Student: The target is a bacterial ureidoglycolate lyase, possibly just one domain of it. Its sequence is: MAILMKDIPLIKAVPETIEAYGKFLGKPDRKPTLERGDIDYYHNIAPSGDFTKYPVSSFLICHKHDFILKRVERHKFTEETFIPLEGHSLMILGKKGELKEENLVAVYMDGSWGIQLYRGTWHFAPFPLDPLATFILLSGRDSGPDIEVCDVKQRKMPLPQSWGMI

The starting design is a 66-residue minibinder: MSPEIRSIIRRLKKYYEQQKSYDIKVEYDEDDEEFIVTMTAKSSGDKMRLSFDEEEAEDFLEKAEQ

Backbone model:
Amino acid sequence: MAILMKDIPLIKAVPETIEAYGKFLGKPDRKPTLERGDIDYYHNIAPSGDFTKYPVSSFLICHKHDFILKRVERHKFTEETFIPLEGHSLMILGKKGELKEENLVAVYMDGSWGIQLYRGTWHFAPFPLDPLATFILLSGRDSGPDIEVCDVKQRKMPLPQSWGMI
Amino acid sequence: MSPEIRSIIRRLKKYYEQQKSYDIKVEYDEDDEEFIVTMTAKSSGDKMRLSFDEEEAEDFLEKAEQ
Repeated sequence: MAILMKDIPLIKAVPETIEAYGKFLGKPDRKPTLERGDIDYYHNIAPSGDFTKYPVSSFLICHKHDFILKRVERHKFTEETFIPLEGHSLMILGKKGELKEENLVAVYMDGSWGIQLYRGTWHFAPFPLDPLATFILLSGRDSGPDIEVCDVKQRKMPLPQSWGMI
Repeated sequence: MSPEIRSIIRRLKKYYEQQKSYDIKVEYDEDDEEFIVTMTAKSSGDKMRLSFDEEEAEDFLEKAEQ
């Protein structure tokens, strides 16, 4: 029988670890730019991607399914921003460049932060813990055709009870 | 089908066929005015479909063909 596949490792969802894959879109570790009794406002937590001339917003619905990774994808020419709206999910990430399946990682998206993927970051649509998870996606209008897909050896995701532990 | 649309189909197919693990089909839906790309994994038969309009295709091809 073939060698047993290791589960994809879970990484901490903080700016320092996410930085290898994209821009962290959440509460930064600094003082707010504007403090009032009713808000803390943080200006310019990341540049709005270098979209082409025609930025668009899109809506993504991820439906719950088996926690097994079969393939990854990347967008060679476009950045893609995921802004969570509903649900909890796990996102697979790989550094841009040549795909190295052994270096793929998983990160828990609890709804409190999003990510602006670099051009070329390997990933796959988030795997929901709930019946669904939804996102606003920001990109250039050319992101639709800008897709490369690569099959990978099937691997199990981290068990759901471990997602919030790190 | 116009010569412009036929040209875009050919250029899209050329790009996606670089992914040797997939069978590529590119069509144009006259009614919806969209290109439809079907990618079928050779190993599993799994399919995915993309659809996008002419402006999206042209913006993409401008980058992909540089």

Where does it sit on the target?

Tutor: The site includes the target's loop residues F77, P145 and D146, a helical stretch carrying R141 and D142, and strand residues R71, E148, V149 and D151. All structures and binding effects here are computed, with no experiment to confirm them. Each mutant is compared with the template, meaning the best design so far.

Student: Is predicted binding up, down or flat after S43->T with K63->H?

Tutor: Down sharply. In a binder loop, S43 and T43 both only graze target D151. On helix 2, K63 forms a salt bridge with target D142 and a hydrogen bond to the backbone of target F77. Histidine packs against target T52 and F77 and hydrogen-bonds to D142, but loses the bridge and the backbone bond. That may explain the drop, though neither substitution is tested alone.

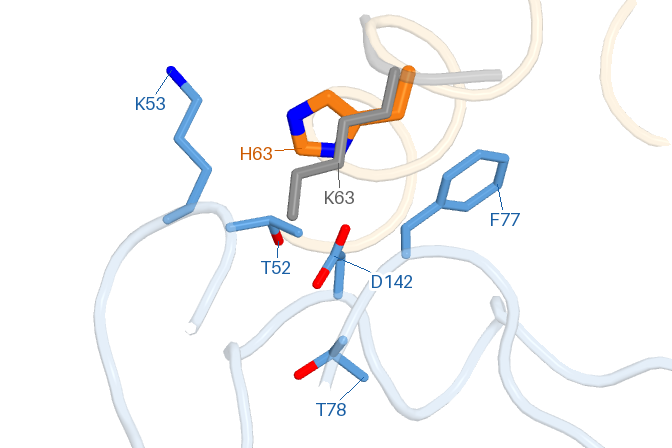
Binder K63->H near target F77 and D142, with the old side chain gray, the new one orange and target residues blue. Each close-up shows one of several predicted models, with close polar atoms joined by dashes; a bond that most other predictions lack is treated as absent in the text.

Student: Does D59->T reduce predicted binding?

Tutor: Yes, it does. D59, on helix 2, rests against target Y54 and pairs with positively charged target R141. Neutral threonine touches target D142 instead. Binder D53 picks up a bridge to R141, but binder Y15 leaves target F77, so the cost may extend beyond the substituted position.

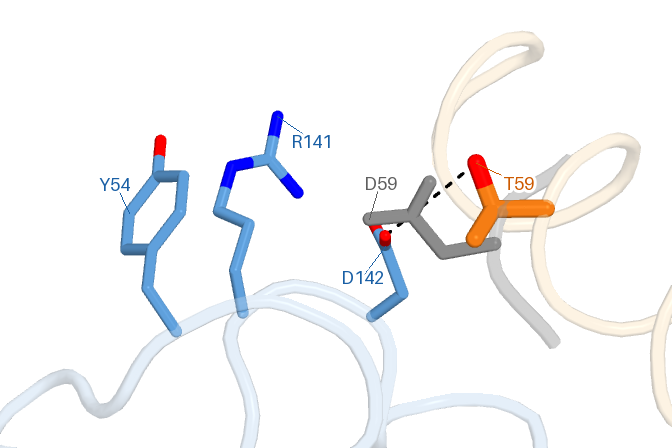
Binder D59->T beside target Y54, R141 and D142.

Student: Should we expect tighter or looser binding after Y22->M?

Tutor: Looser. On strand 1, methionine preserves the packing against target V149 but lacks the hydroxyl that lets tyrosine hydrogen-bond to target D151. Binder D59 also loses its bridge to target R141. Both losses plausibly contribute.

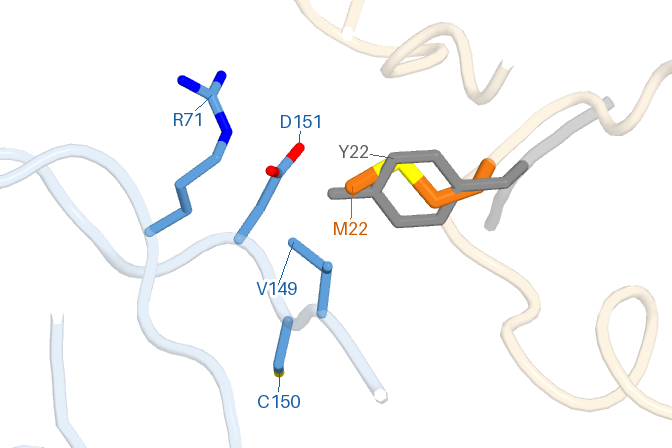
Binder Y22->M beside target V149 and D151.

Student: Take Y22->L with F60->M: a better, worse or equivalent binder?

Tutor: A far worse one, by prediction. The mutant has no reliable placement, so its contacts are unknown. In the template, Y22 bonds to target D151, while the F60 ring on helix 2 lies against target F77, P145 and D146. Removing either aromatic side chain could be responsible.

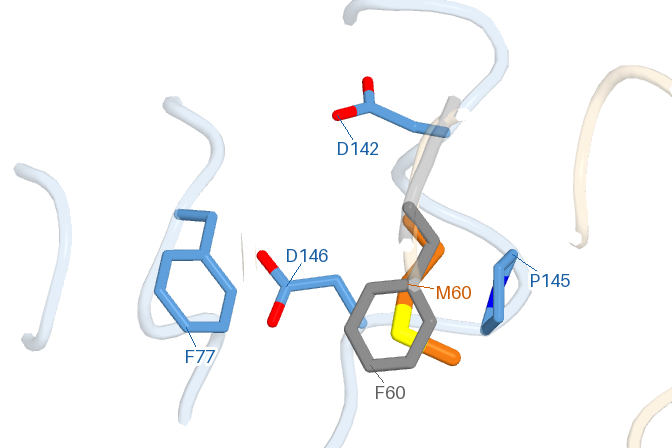
Binder F60->M overlaid on the template's pose, near target F77, P145 and D146.

Student: After D59->M, is modeled binding up, down or flat?

Tutor: Flat, so the template stays. Methionine gives up the bridge to target R141 but packs against target Y54 and D142, while binder D53 and E56 both form bridges to R141. Flexible packing and help from nearby acids may offset the missing charge.

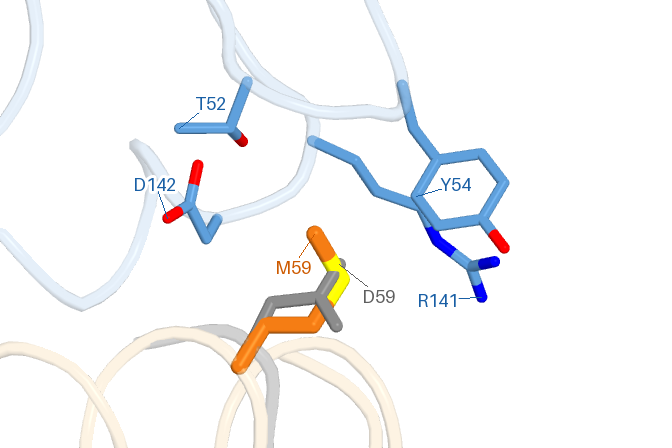
Binder D59->M among target Y54, R141 and D142.

Student: Does D46->Y with E55->A reduce binding?

Tutor: No, it increases predicted binding, and this mutant becomes the template. On strand 3, position 46 trades a salt bridge with target R71 for packing against it, which suits an aromatic ring beside arginine's flat charged group. On helix 2, alanine drops the E55 bridge to target R141 and hardly reaches it. The gain belongs to the pair, since neither is isolated.

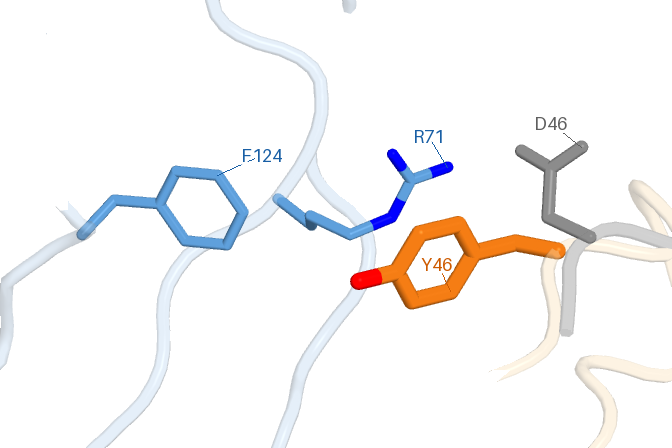
Binder D46->Y beside target R71 and F124.

Student: Tighter or looser after K63->E?

Tutor: Looser, in the prediction. Glutamate still touches target F77 and finds a salt bridge with target K53, but loses lysine's bridge to target D142 and its bond to the F77 backbone. An acid cannot replace lysine as a hydrogen-bond donor, and the new pairing apparently falls short.

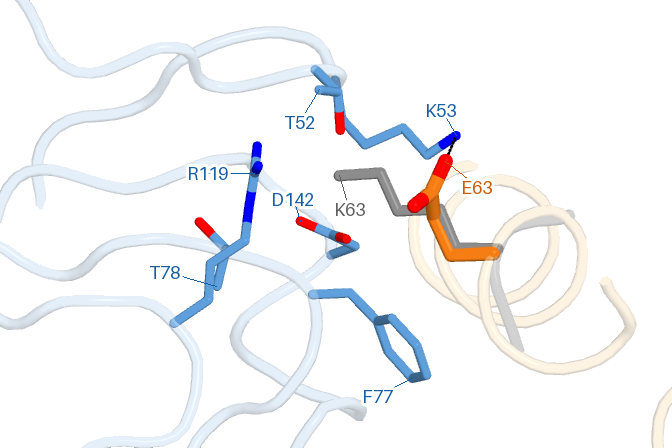
Binder K63->E near target K53, F77 and D142.

Student: How does E56->L rate: better, worse or equivalent?

Tutor: It is predicted to be much worse. Both side chains lie against target R141 from helix 2, but leucine offers no negative charge to complement it. Binder Y15 also loses its packing with target F77, and binder K63 its bond to that backbone. New polar contacts elsewhere seem not to compensate.

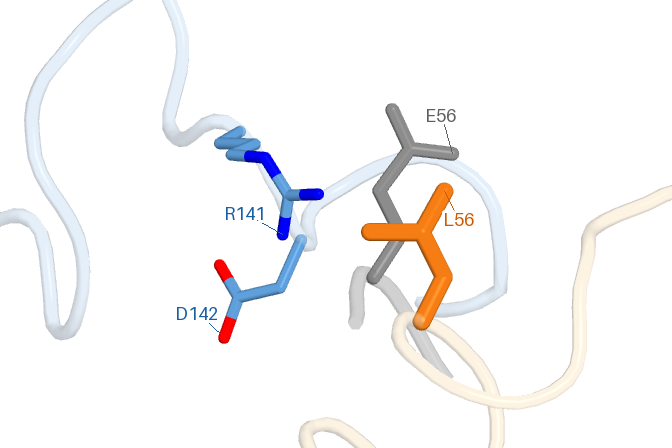
Binder E56->L beside target R141 and D142.

Student: Up, down or flat for predicted binding after D59->Y?

Tutor: Far down. In this template, D59 bridges to target R141 and touches target D142. Tyrosine exchanges those contacts for packing against target Y54, and binder K63 loses its backbone bond to target F77. Although binder D53 gains a bridge to R141, the rigid ring may be harder to accommodate than methionine.

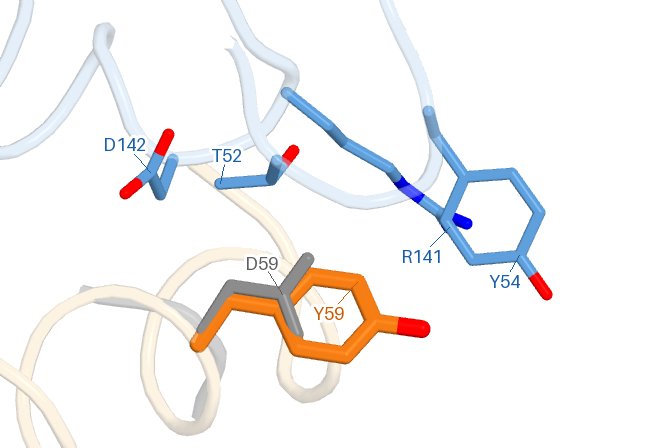
Binder D59->Y near target Y54, R141 and D142.

Student: Does L50->V weaken binding?

Tutor: No, predicted binding holds, and the template keeps leucine. On strand 3, the shorter valine loses touch with target I147 and only brushes target G144. Meanwhile, the hydrogen bond to the target's V149 backbone passes from binder Q19 to Y22. Leucine's contact with I147 looks dispensable.

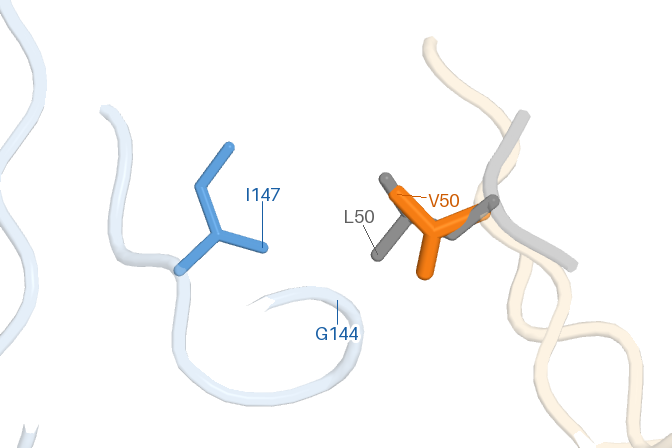
Binder L50->V beside target G144 and I147.

Student: Is modeled binding tighter or looser after D59->R?

Tutor: Much looser. Arginine forms a salt bridge with target D142, but puts a positive charge beside target R141, aspartate's former partner. Repulsion probably contributes, along with the loss of contacts from binder Y15, E56 and K63.

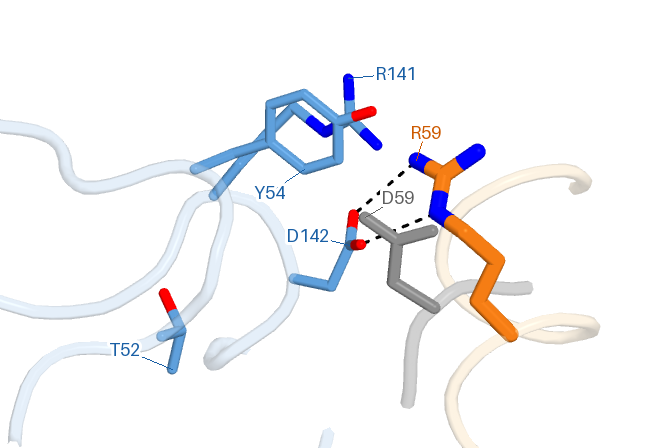
Binder D59->R beside target R141 and D142.

Student: Would E56->Y make a better, worse or equivalent binder?

Tutor: A much worse one, as computed. Tyrosine still packs against target R141, yet binder Y15 leaves target F77, and added hydrogen bonds to target V149 and D151 bring no rescue. Together with the leucine result, this suggests that glutamate's charge matters near R141.

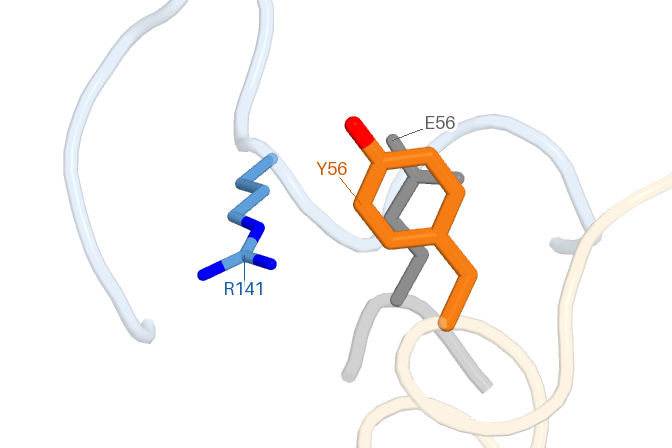
Binder E56->Y next to target R141.

Student: Does F60->R send binding up, down or leave it flat?

Tutor: Predicted binding falls steeply, and no dependable bound arrangement emerges. Phenylalanine fits against target F77, P145 and D146. A charged, flexible arginine is probably a poor match for the nonpolar rings in that patch.

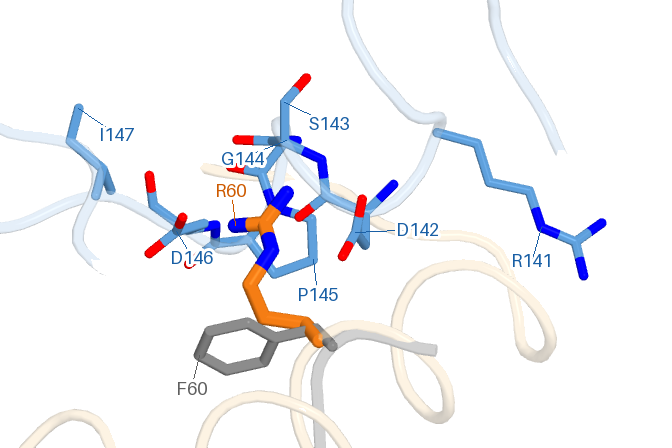
Binder F60->R superimposed on the template's pose, near target D142, P145 and D146.

Student: Does F60->R combined with A64->M reduce binding?

Tutor: Yes, the predicted loss is large, and again the placement is too uncertain to read contacts. In the template, the small A64 on helix 2 joins F60 against target F77. Enlarging it does not rescue the arginine mutant, though its own effect remains unknown.

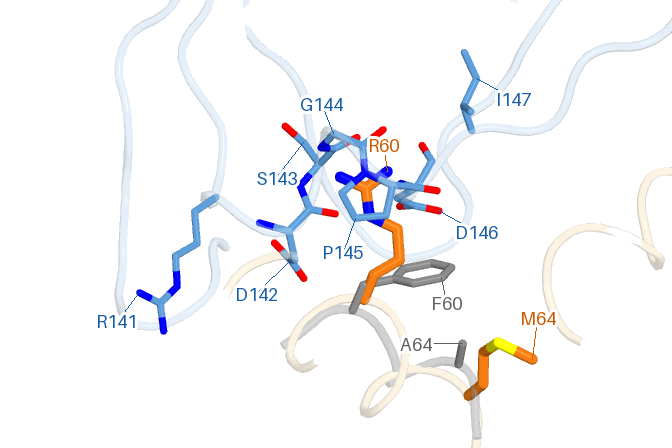
Binder F60->R and A64->M laid onto the template's pose, near target D142, P145 and D146.

Student: Tighter or looser with Q19->H and M48->W?

Tutor: Far looser, the prediction says, with no trustworthy pose. The binder's loop residue Q19 normally touches target E148 and bonds to the backbone of target V149, while M48 on strand 3 meets target I147 and V149. Tryptophan might crowd that surface, but histidine could also be responsible.

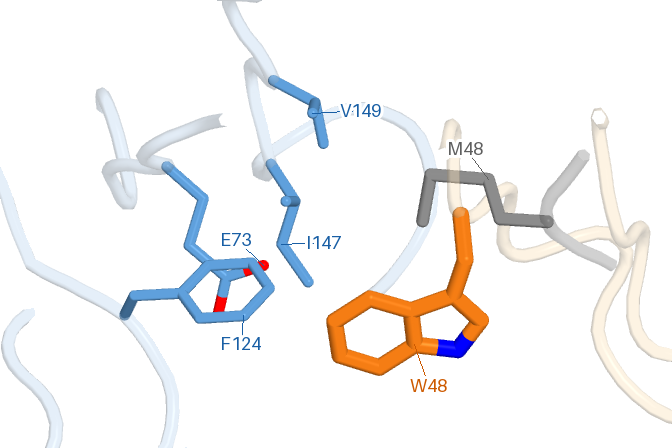
Binder M48->W near target F124, I147 and V149.

Student: Evaluate F52->W: better, worse or equivalent?

Tutor: Much worse in predicted binding. On strand 3, tryptophan keeps phenylalanine's contact with target P145 and adds packing and a backbone hydrogen bond at target G144. Binder L50 loses target I147, but that loss is tolerated in the valine mutant. The contacts do not explain this result.

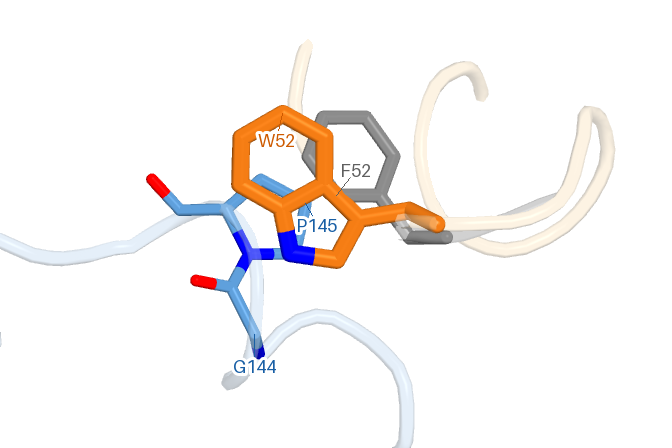
Binder F52->W beside target G144 and P145.

Student: Is expected binding up, down or flat after Q19->M?

Tutor: Up, and this mutant becomes the template. Methionine gives up glutamine's bond to the target's V149 backbone and packs against both E148 and V149. Binder Y22 gains packing with target D151, while binder M48 and L50 leave target I147. A flexible nonpolar side chain seems to suit this strand surface well enough to outweigh the losses.

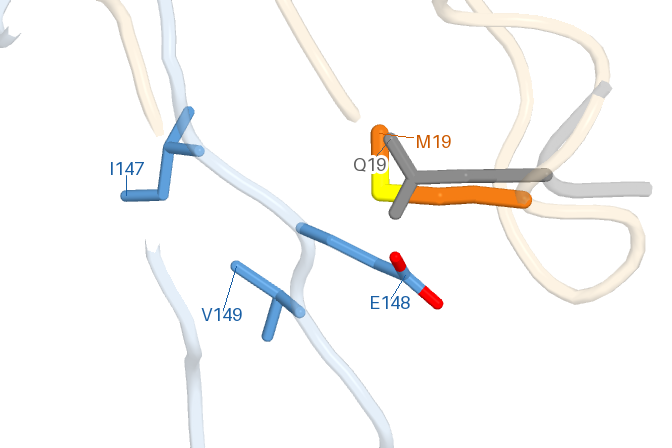
Binder Q19->M alongside target I147, E148 and V149.

Student: On this template, does D59->R reduce predicted binding?

Tutor: Yes, greatly. Arginine again swaps attraction to target R141 for likely repulsion. It pairs with target D142, while binder K63 loses both its own bridge to D142 and its backbone bond to target F77. The two positive side chains may compete for the same acid.

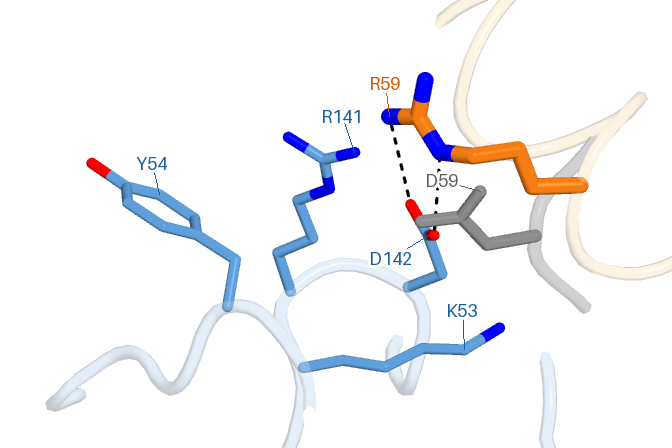
Binder D59->R near target Y54, R141 and D142.

Student: Tighter or looser after Y46->E with K63->L?

Tutor: Much looser, as modeled. Glutamate replaces tyrosine's packing against target R71 with a salt bridge. Leucine touches target F77 and D142 but cannot make lysine's polar bonds to them. Either substitution, or both, could account for the decline.

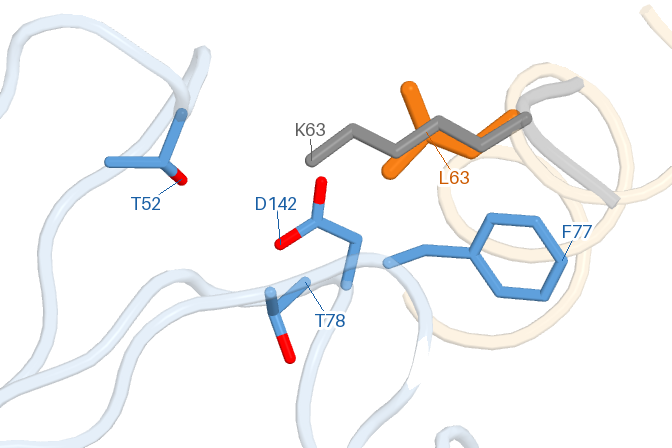
Binder K63->L near target T52, F77 and D142.

Student: Which design comes out best overall?

Tutor: The one carrying Q19->M, D46->Y and E55->A. It is predicted to bind better than the start, and its interface is modeled with confidence. Its sequence is: MSPEIRSIIRRLKKYYEQMKSYDIKVEYDEDDEEFIVTMTAKSSGYKMRLSFDEAEAEDFLEKAEQ

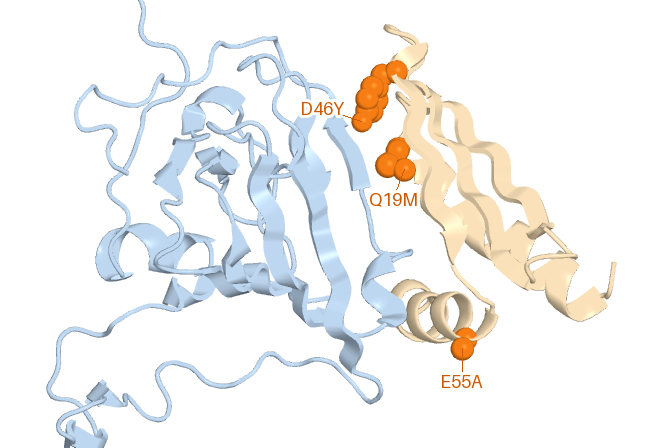
The final complex, with the target pale blue, the binder pale orange and the side chains that differ from the start as orange spheres.

Student: What does this target want from a binder?

Tutor: The predictions favor nonpolar packing around target F77 and P145, supplied by binder F60 and F52 with Y15 and A64 alongside. On the target's strands, they favor methionine at binder position 19 against E148 and V149, and tyrosine at 22 bonding to D151. Binder Y46 against target R71 is favored too, though its gain is seen only together with A55.

Around target R141 and D142, they favor acids at binder positions 56 and 59 and lysine at 63, which reaches both D142 and the F77 backbone. Methionine at 59 is tolerated in the starting design, and position 50 can shrink to valine. They argue against arginine at 59 or 60, threonine or tyrosine at 59, leucine or tyrosine at 56, an acid at 63 and tryptophan at 52, even where the substitution brings new contacts.